Designing a nanobody against an Hpt domain-containing protein

The target is an Hpt domain-containing protein from Phaeodactylibacter sp.

Target sequence: MPYRYIDLSYLGIIAGEDAETRKQLLALLIEDLEEQLPALGQLFRQQDWPALFSVSHHLKSTFAFAGNEGMTSANRLIERHLREAPDGPQQDFIAAQVEAMESLLPQVLAELRQEYQKT

Starting nanobody, numbered sequentially along the chain: QVQLVESGGGLVRPGGSLRLSCAASGSISDLAAIGWYRQAPGKQRELVARIYGERMIVYADSVKGRFTISRDNAKNAVYLQMNSLKPEDTAVYYCNALSTIGGVTDYWGQGTQVTVSS

Here is the predicted structure of the unmutated complex.
Amino acid sequence: MPYRYIDLSYLGIIAGEDAETRKQLLALLIEDLEEQLPALGQLFRQQDWPALFSVSHHLKSTFAFAGNEGMTSANRLIERHLREAPDGPQQDFIAAQVEAMESLLPQVLAELRQEYQKT
Amino acid sequence: QVQLVESGGGLVRPGGSLRLSCAASGSISDLAAIGWYRQAPGKQRELVARIYGERMIVYADSVKGRFTISRDNAKNAVYLQMNSLKPEDTAVYYCNALSTIGGVTDYWGQGTQVTVSS
Repeated sequence: MPYRYIDLSYLGIIAGEDAETRKQLLALLIEDLEEQLPALGQLFRQQDWPALFSVSHHLKSTFAFAGNEGMTSANRLIERHLREAPDGPQQDFIAAQVEAMESLLPQVLAELRQEYQKT
Repeated sequence: QVQLVESGGGLVRPGGSLRLSCAASGSISDLAAIGWYRQAPGKQRELVARIYGERMIVYADSVKGRFTISRDNAKNAVYLQMNSLKPEDTAVYYCNALSTIGGVTDYWGQGTQVTVSS
């Protein structure tokens, strides 16, 4: 059955039809999301804009591997906004994007874990 | 296009160490994956270590704990530190880069020989 919150077609391409590699990448992806997305939210609340930009930049590839367009789009907006206004970002704008990513995280993780167990 | 040149191979005794380097002709920060494969005589090429995206690293089970992959984006270089080498590690080691920009393309170096022998 197709997943609702993830699209693993890109992950499959980069794993090169190697099931063992794909399973390891799924585990790494789950771990990265569990660690880095909460860290992103904490850095926003601390107003640590340079660190927020760094984590946002790291998560670009992570969201591409998970294949969630909502997270990818929200993250792109954060990264661009911080690049354009590094010392004085509009905090309500960034808050909306962080909230969008945080709201998607449980469903993305659930589907990634489902795929991991199936392989 | 990305050109890859390996160096650092050689002959070493069991238990020894080697450090492989892979120099890329262009930026490696946009690659989907970069890393190392190896091929022993009479065997198929196999993954050794590869970095996917920024920091997702996959190692073959046979090298975990002994080999470490790292990258330096400023130098467009990837390294493989190989410790506690065994005769079974004897192979030609290939640098590999995967690009998904403009289509899916694998780039390969010419390979560097690693021989572990007493």

All structures and binding outcomes here are computational estimates, and none has been measured.

Problem: Binder Y52, in CDR2, packs against target I14, T21, L25 and F65. What does Y52→F do in round 1?

Solution: Predicted affinity increases, and this design becomes the running best. F52 keeps the same partners, while binder V58 gains contact with target T21 and the backbone of binder Y59 hydrogen-bonds to target Q24. This largely nonpolar patch probably prefers a ring with no hydroxyl to bury.

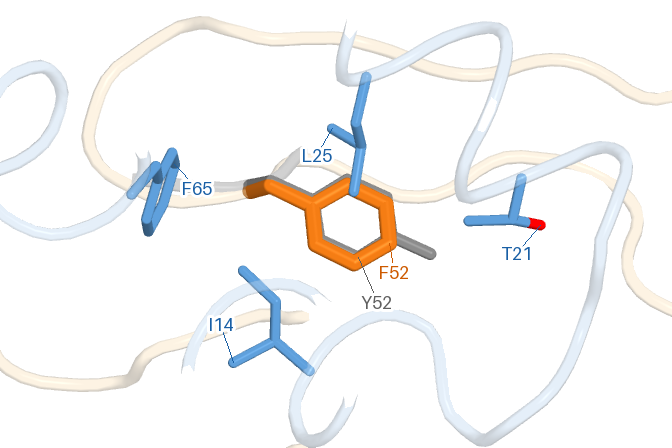
Y52→F beside target I14, T21, L25 and F65, with the old side chain gray, the new one orange and target residues blue. Here and below, any dashes link polar atoms that lie close in one sampled model; the text counts only contacts that most of the models share.

Problem: In CDR3, binder T100 hydrogen-bonds to target Y10 and rests against it. How does T100→Y fare in round 2?

Solution: The result is a predicted loss, so T100 stays. Y100 gives up Y10 and only grazes target A64 and F65. The ring seems too large to hold its hydroxyl where threonine does.

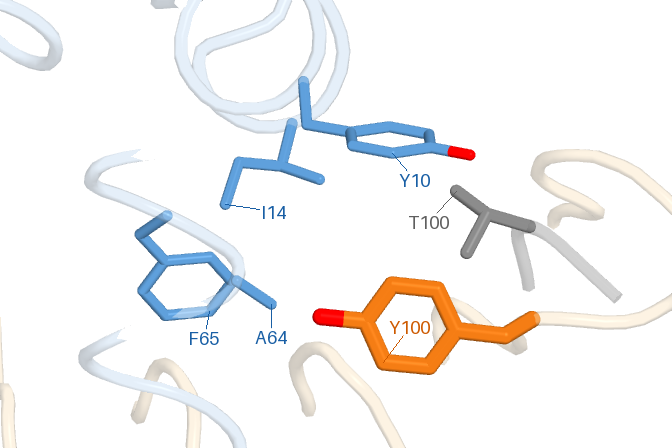
T100→Y with target Y10, I14, A64 and F65.

Problem: Binder A32, in CDR1, lightly brushes target Y10, I14 and F65. What follows from A32→W in round 3?

Solution: Predicted affinity decreases sharply, and alanine is kept. The variant cannot be placed reliably on the target. There is probably too little room here for tryptophan's double ring.

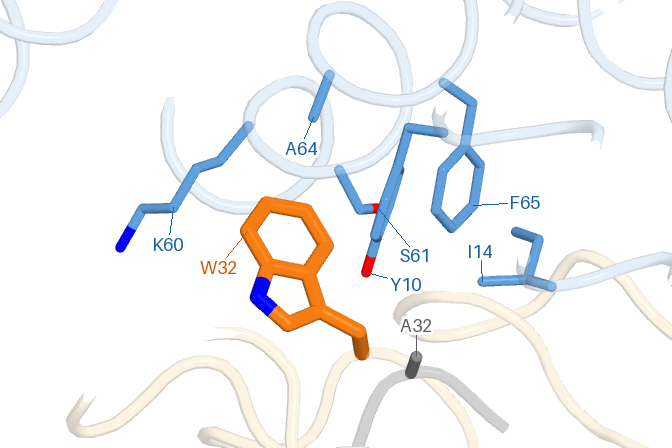
A32→W with target Y10, I14, K60, S61, A64 and F65.

Problem: Round 4 tries F52→Q, at the binder ring that lies against target I14, T21, L25 and F65. What happens?

Solution: A large predicted loss leaves F52 in place. No dependable binding arrangement emerges. Glutamine offers a polar amide and less nonpolar surface, so the order of phenylalanine, tyrosine, then glutamine suggests that this site favors a hydrophobic ring.

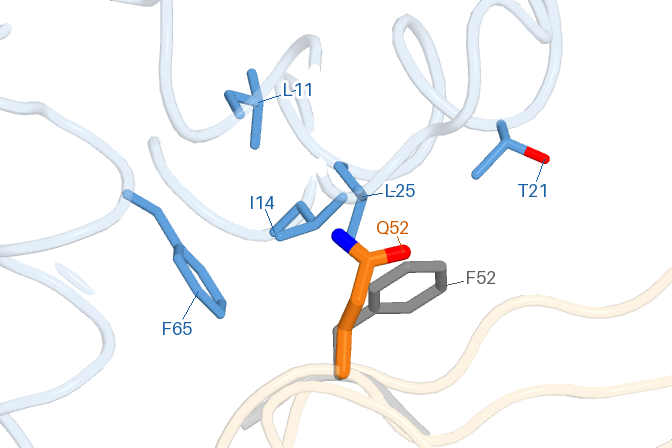
F52→Q overlaid on the earlier design's pose, with target L11, I14, T21, L25 and F65.

Problem: Binder T100 still packs and hydrogen-bonds with target Y10. What is the effect of T100→F in round 5?

Solution: This substitution is expected to reduce affinity greatly and is dropped. F100 touches Y10 but cannot hydrogen-bond to it, and binder V58 loses target L25. Both aromatic replacements forfeit the bond, which suggests that a small hydroxyl-bearing side chain suits this position.

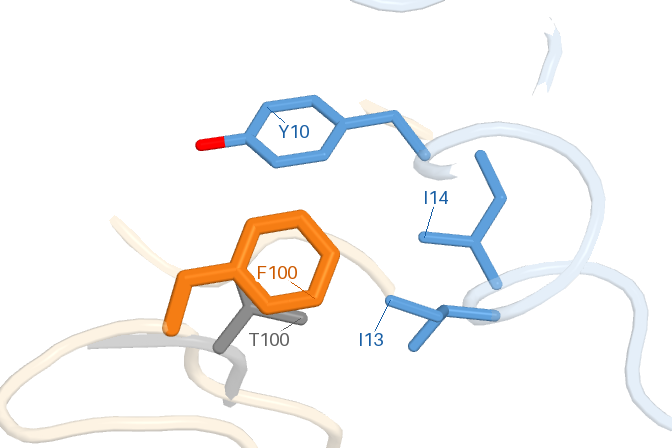
T100→F with target Y10, I13 and I14.

Problem: Binder G53, in CDR2, makes only faint contact with target S61 and F65. How does round 6, G53→D, turn out?

Solution: Predicted affinity decreases steeply, so glycine remains. D53 hydrogen-bonds to target Y10 and packs against Y10 and F65, but binder T100 loses its hold on Y10 and binder E54 leaves target H58. Aspartate may displace a better partner while burying a charge beside aromatic rings.

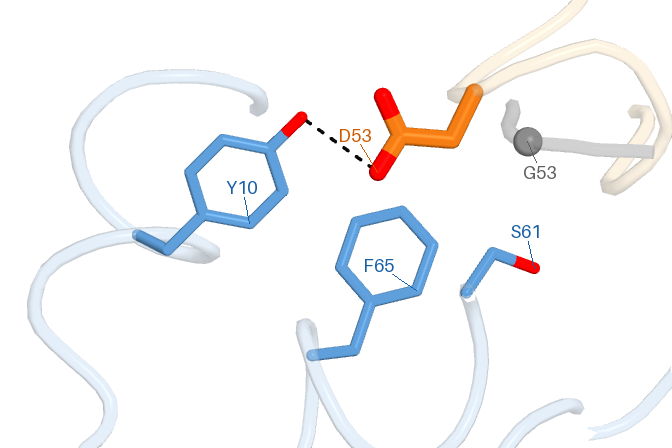
G53→D with target Y10, S61 and F65.

Problem: Binder R55, in CDR2, just reaches target Q36. What does R55→H bring in round 7?

Solution: It brings a predicted gain and a new running best. H55 hydrogen-bonds to target D32, H58 and T62 and packs against H58, although binder E54 loses its packing there. The compact imidazole can both donate and accept hydrogen bonds, which likely suits this polar cluster.

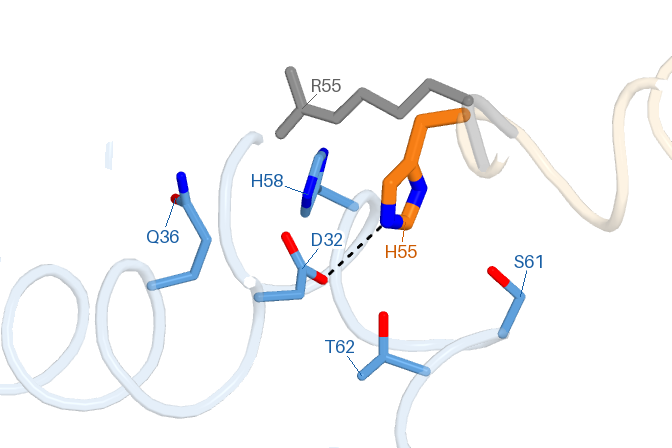
R55→H with target D32, Q36, H58, S61 and T62.

Problem: With binder H55 bonded to target D32, H58 and T62, round 8 tests H55→Y. How do the two rings compare?

Solution: Tyrosine is expected to reduce affinity, and histidine stays. Y55 hydrogen-bonds to D32 and T62 and packs against D32 and H58, but the hydrogen bond to H58 is gone. Bonding to D32 and H58 together may be what matters.

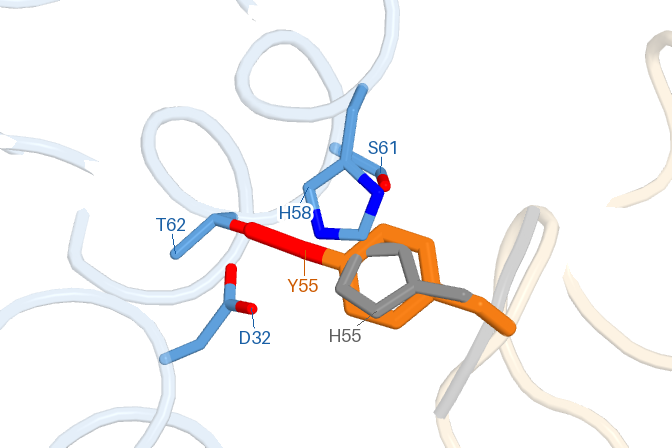
H55→Y with target D32, H58, S61 and T62.

Problem: Round 9 combines M56→L/I57→K/Y59→F/V104→T. In the binder's CDR2, M56 packs against target L25, L28, L29, D32, T62 and F65, I57 grazes target L28, and the Y59 backbone bonds to target Q24. In CDR3, V104 rests on target I13. What is the net effect?

Solution: Predicted affinity increases, and all four substitutions enter the running best. L56 packs only against L28 and F65, K57 still grazes L28, F59 keeps the backbone bond, and T104 only brushes I13. Binder H55 loses its bond to target T62. These sparser contacts do not explain the gain, and no single substitution can take the credit.

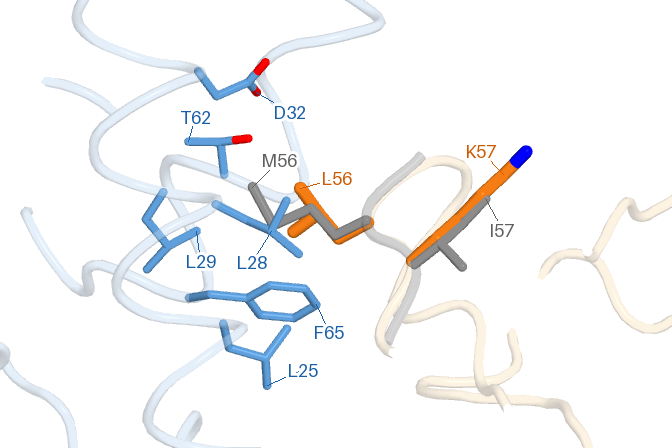
M56→L/I57→K with target L25, L28, L29, D32, T62 and F65.

Problem: Binder E54, in CDR2, now only skims target H57 and S61. What comes of E54→L in round 10?

Solution: Predicted affinity is essentially unchanged, and E54 is retained. L54 packs against H57, but the contact may be too peripheral to matter.

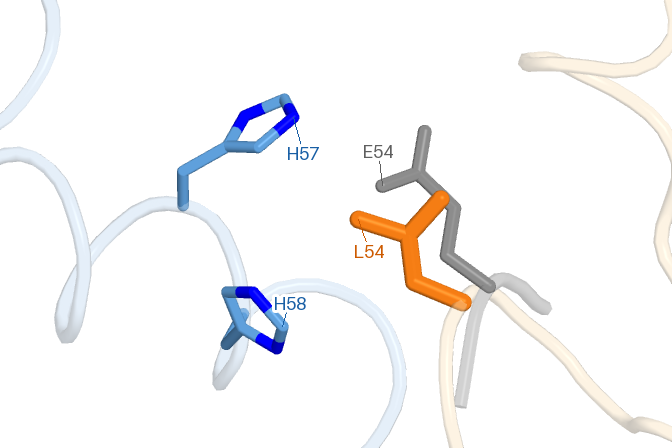
E54→L with target H57 and H58.

Problem: Binder L98, in CDR3, sits against target I14. How does its isomer do in round 11, L98→I?

Solution: Neither a gain nor a loss is predicted, so leucine stays. I98 still packs against I14. Binder A32 now packs there too, binder R50 hydrogen-bonds to the I14 backbone, and binder H55 regains its bond to target T62. However, binder T100 lets go of target Y10, and these changes may cancel.

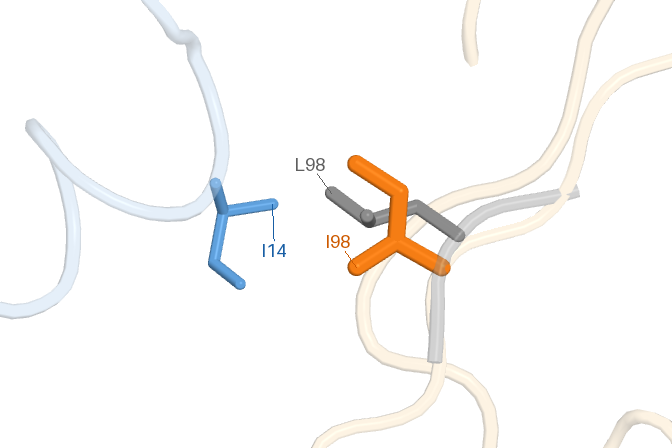
L98→I with target I14.

Problem: Binder H55 hydrogen-bonds to target D32 and H58 and packs against H58. What does H55→R do in round 12, now that its neighbors have changed?

Solution: Predicted affinity decreases, and H55 is kept. R55 forms a salt bridge with D32 and bonds and packs with target Q36, but leaves H58. Binder E54 picks up H58 and binder L56 picks up target L25. Even a salt bridge apparently cannot replace histidine's link between D32 and H58.

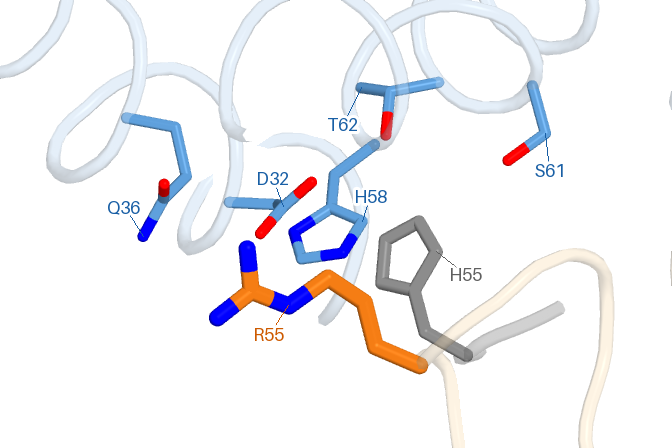
H55→R with target D32, Q36, H58, S61 and T62.

Problem: Binder F59 hydrogen-bonds to target Q24 through its backbone. What is the outcome of F59→S in round 13?

Solution: Predicted affinity holds about steady, and the running best keeps F59. S59 makes the same backbone bond, and binder H55 again reaches target T62. A contact made by the main chain probably depends little on the side chain.

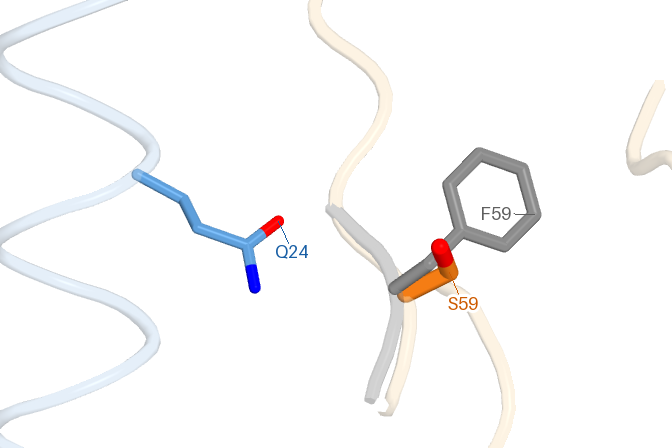
F59→S with target Q24.

Problem: Round 14 shortens binder E54, which lightly touches target H57 and S61, by E54→D. What happens?

Solution: There is no appreciable predicted change, and glutamate remains. D54 brushes the same residues. With glutamate, aspartate and leucine faring alike, this side chain seems to contribute little.

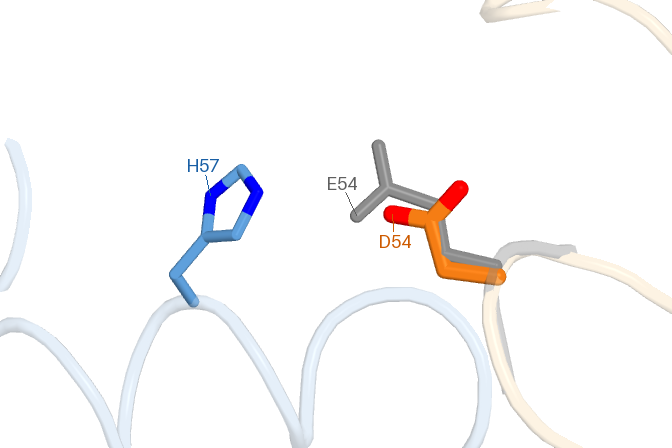
E54→D with target H57.

Problem: Round 15 makes S29→F/H55→S/L56→M/F59→Y. Binder S29, in CDR1, has no lasting target contact. Binder H55 bonds to target D32 and H58, L56 packs against target L28 and F65, and the F59 backbone bonds to target Q24. How does the combination fare?

Solution: Together they give a predicted loss, and none is carried forward. F29 packs against target H57, M56 recovers its broad contacts, and Y59 keeps the backbone bond. S55 bonds to H58 but not D32. Losing that link fits the earlier pattern at position 55, though the cause cannot be isolated here.

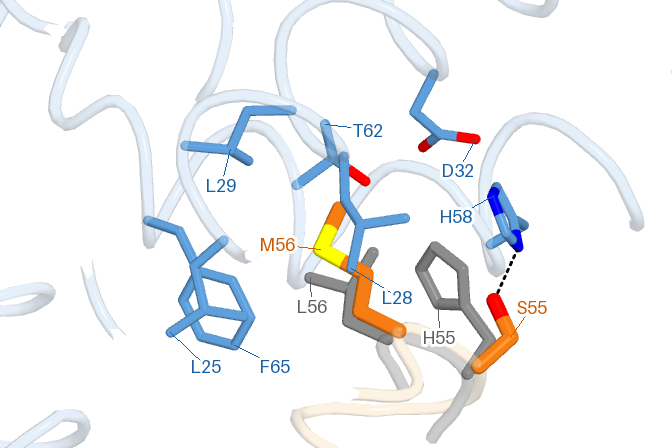
L56→M/H55→S with target L25, L28, L29, D32, H58, T62 and F65.

Problem: Binder V58, in CDR2, lies against target T21, Q24 and L25. What does one more carbon do in round 16, V58→I?

Solution: It is expected to reduce affinity, so valine stays. I58 keeps Q24 and L25 but loses T21, even as binder H55 regains its bond to target T62. The longer side chain probably fits less snugly along this helix.

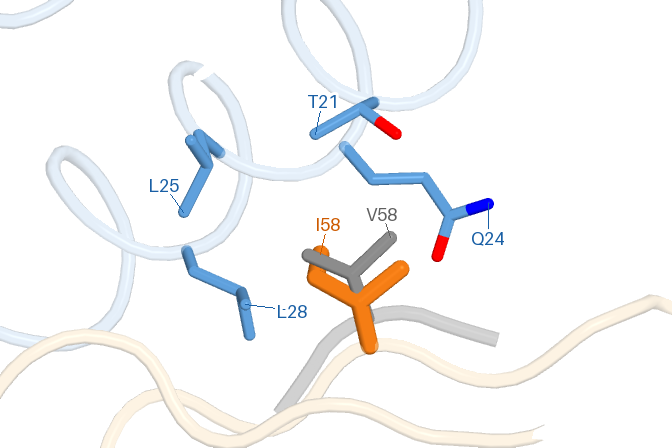
V58→I with target T21, Q24, L25 and L28.

Problem: Binder R50, in CDR2, has only a glancing contact with target I14. What results from R50→V in round 17?

Solution: The predicted loss is large, and R50 is kept. V50 makes no lasting target contact, and the nanobody shifts. Binder A32 and L98 now pack against target F65, and binder Y37 bonds to the target I14 backbone. Meanwhile binder F52 loses target T21, H55 loses its bond to target D32, and L56 loses target L28. Arginine may help hold the binding face in position despite touching so little.

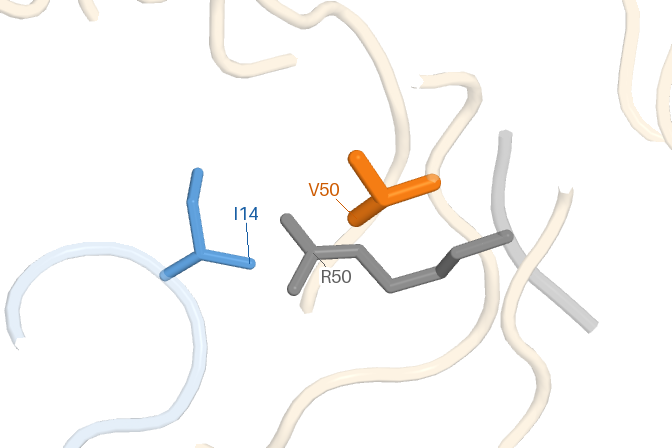
R50→V with target I14.

The best design overall comes from round 9. It carries Y52→F/R55→H/M56→L/I57→K/Y59→F/V104→T, with a large predicted gain over the start and a confidently modelled interface.

Final sequence: QVQLVESGGGLVRPGGSLRLSCAASGSISDLAAIGWYRQAPGKQRELVARIFGEHLKVFADSVKGRFTISRDNAKNAVYLQMNSLKPEDTAVYYCNALSTIGGTTDYWGQGTQVTVSS

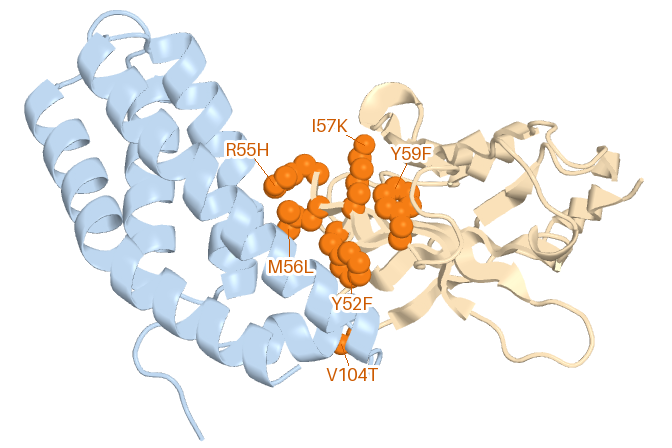
The whole final complex, with the target pale blue, the binder pale orange and side chains that differ from the start as orange spheres.

For this target, the predictions favor an interface carried mainly by the binder's CDR2. Position 52 does best with phenylalanine against target I14, T21, L25 and F65, and position 55 with histidine linking target D32 and H58. Valine suits position 58 along target T21, Q24 and L25. Leucine at 56 covers target L28 and F65, though it was never tested alone. In CDR3, the predictions favor leucine or isoleucine at 98 against target I14, and threonine at 100 bonded to target Y10.

Binder positions 54 and 59 tolerate the replacements tried, with 59 gripping target Q24 through its backbone. Binder framework residue D61 lies near the like-charged target E20, a possible repulsion that remains untested.

The predictions argue against large rings at binder positions 32 and 100, polar groups at 52, aspartate at 53, extra bulk at 58 and valine in place of R50. They favor caution even where a residue hardly touches the target, since replacing binder A32, R50 or G53 brings a large predicted loss.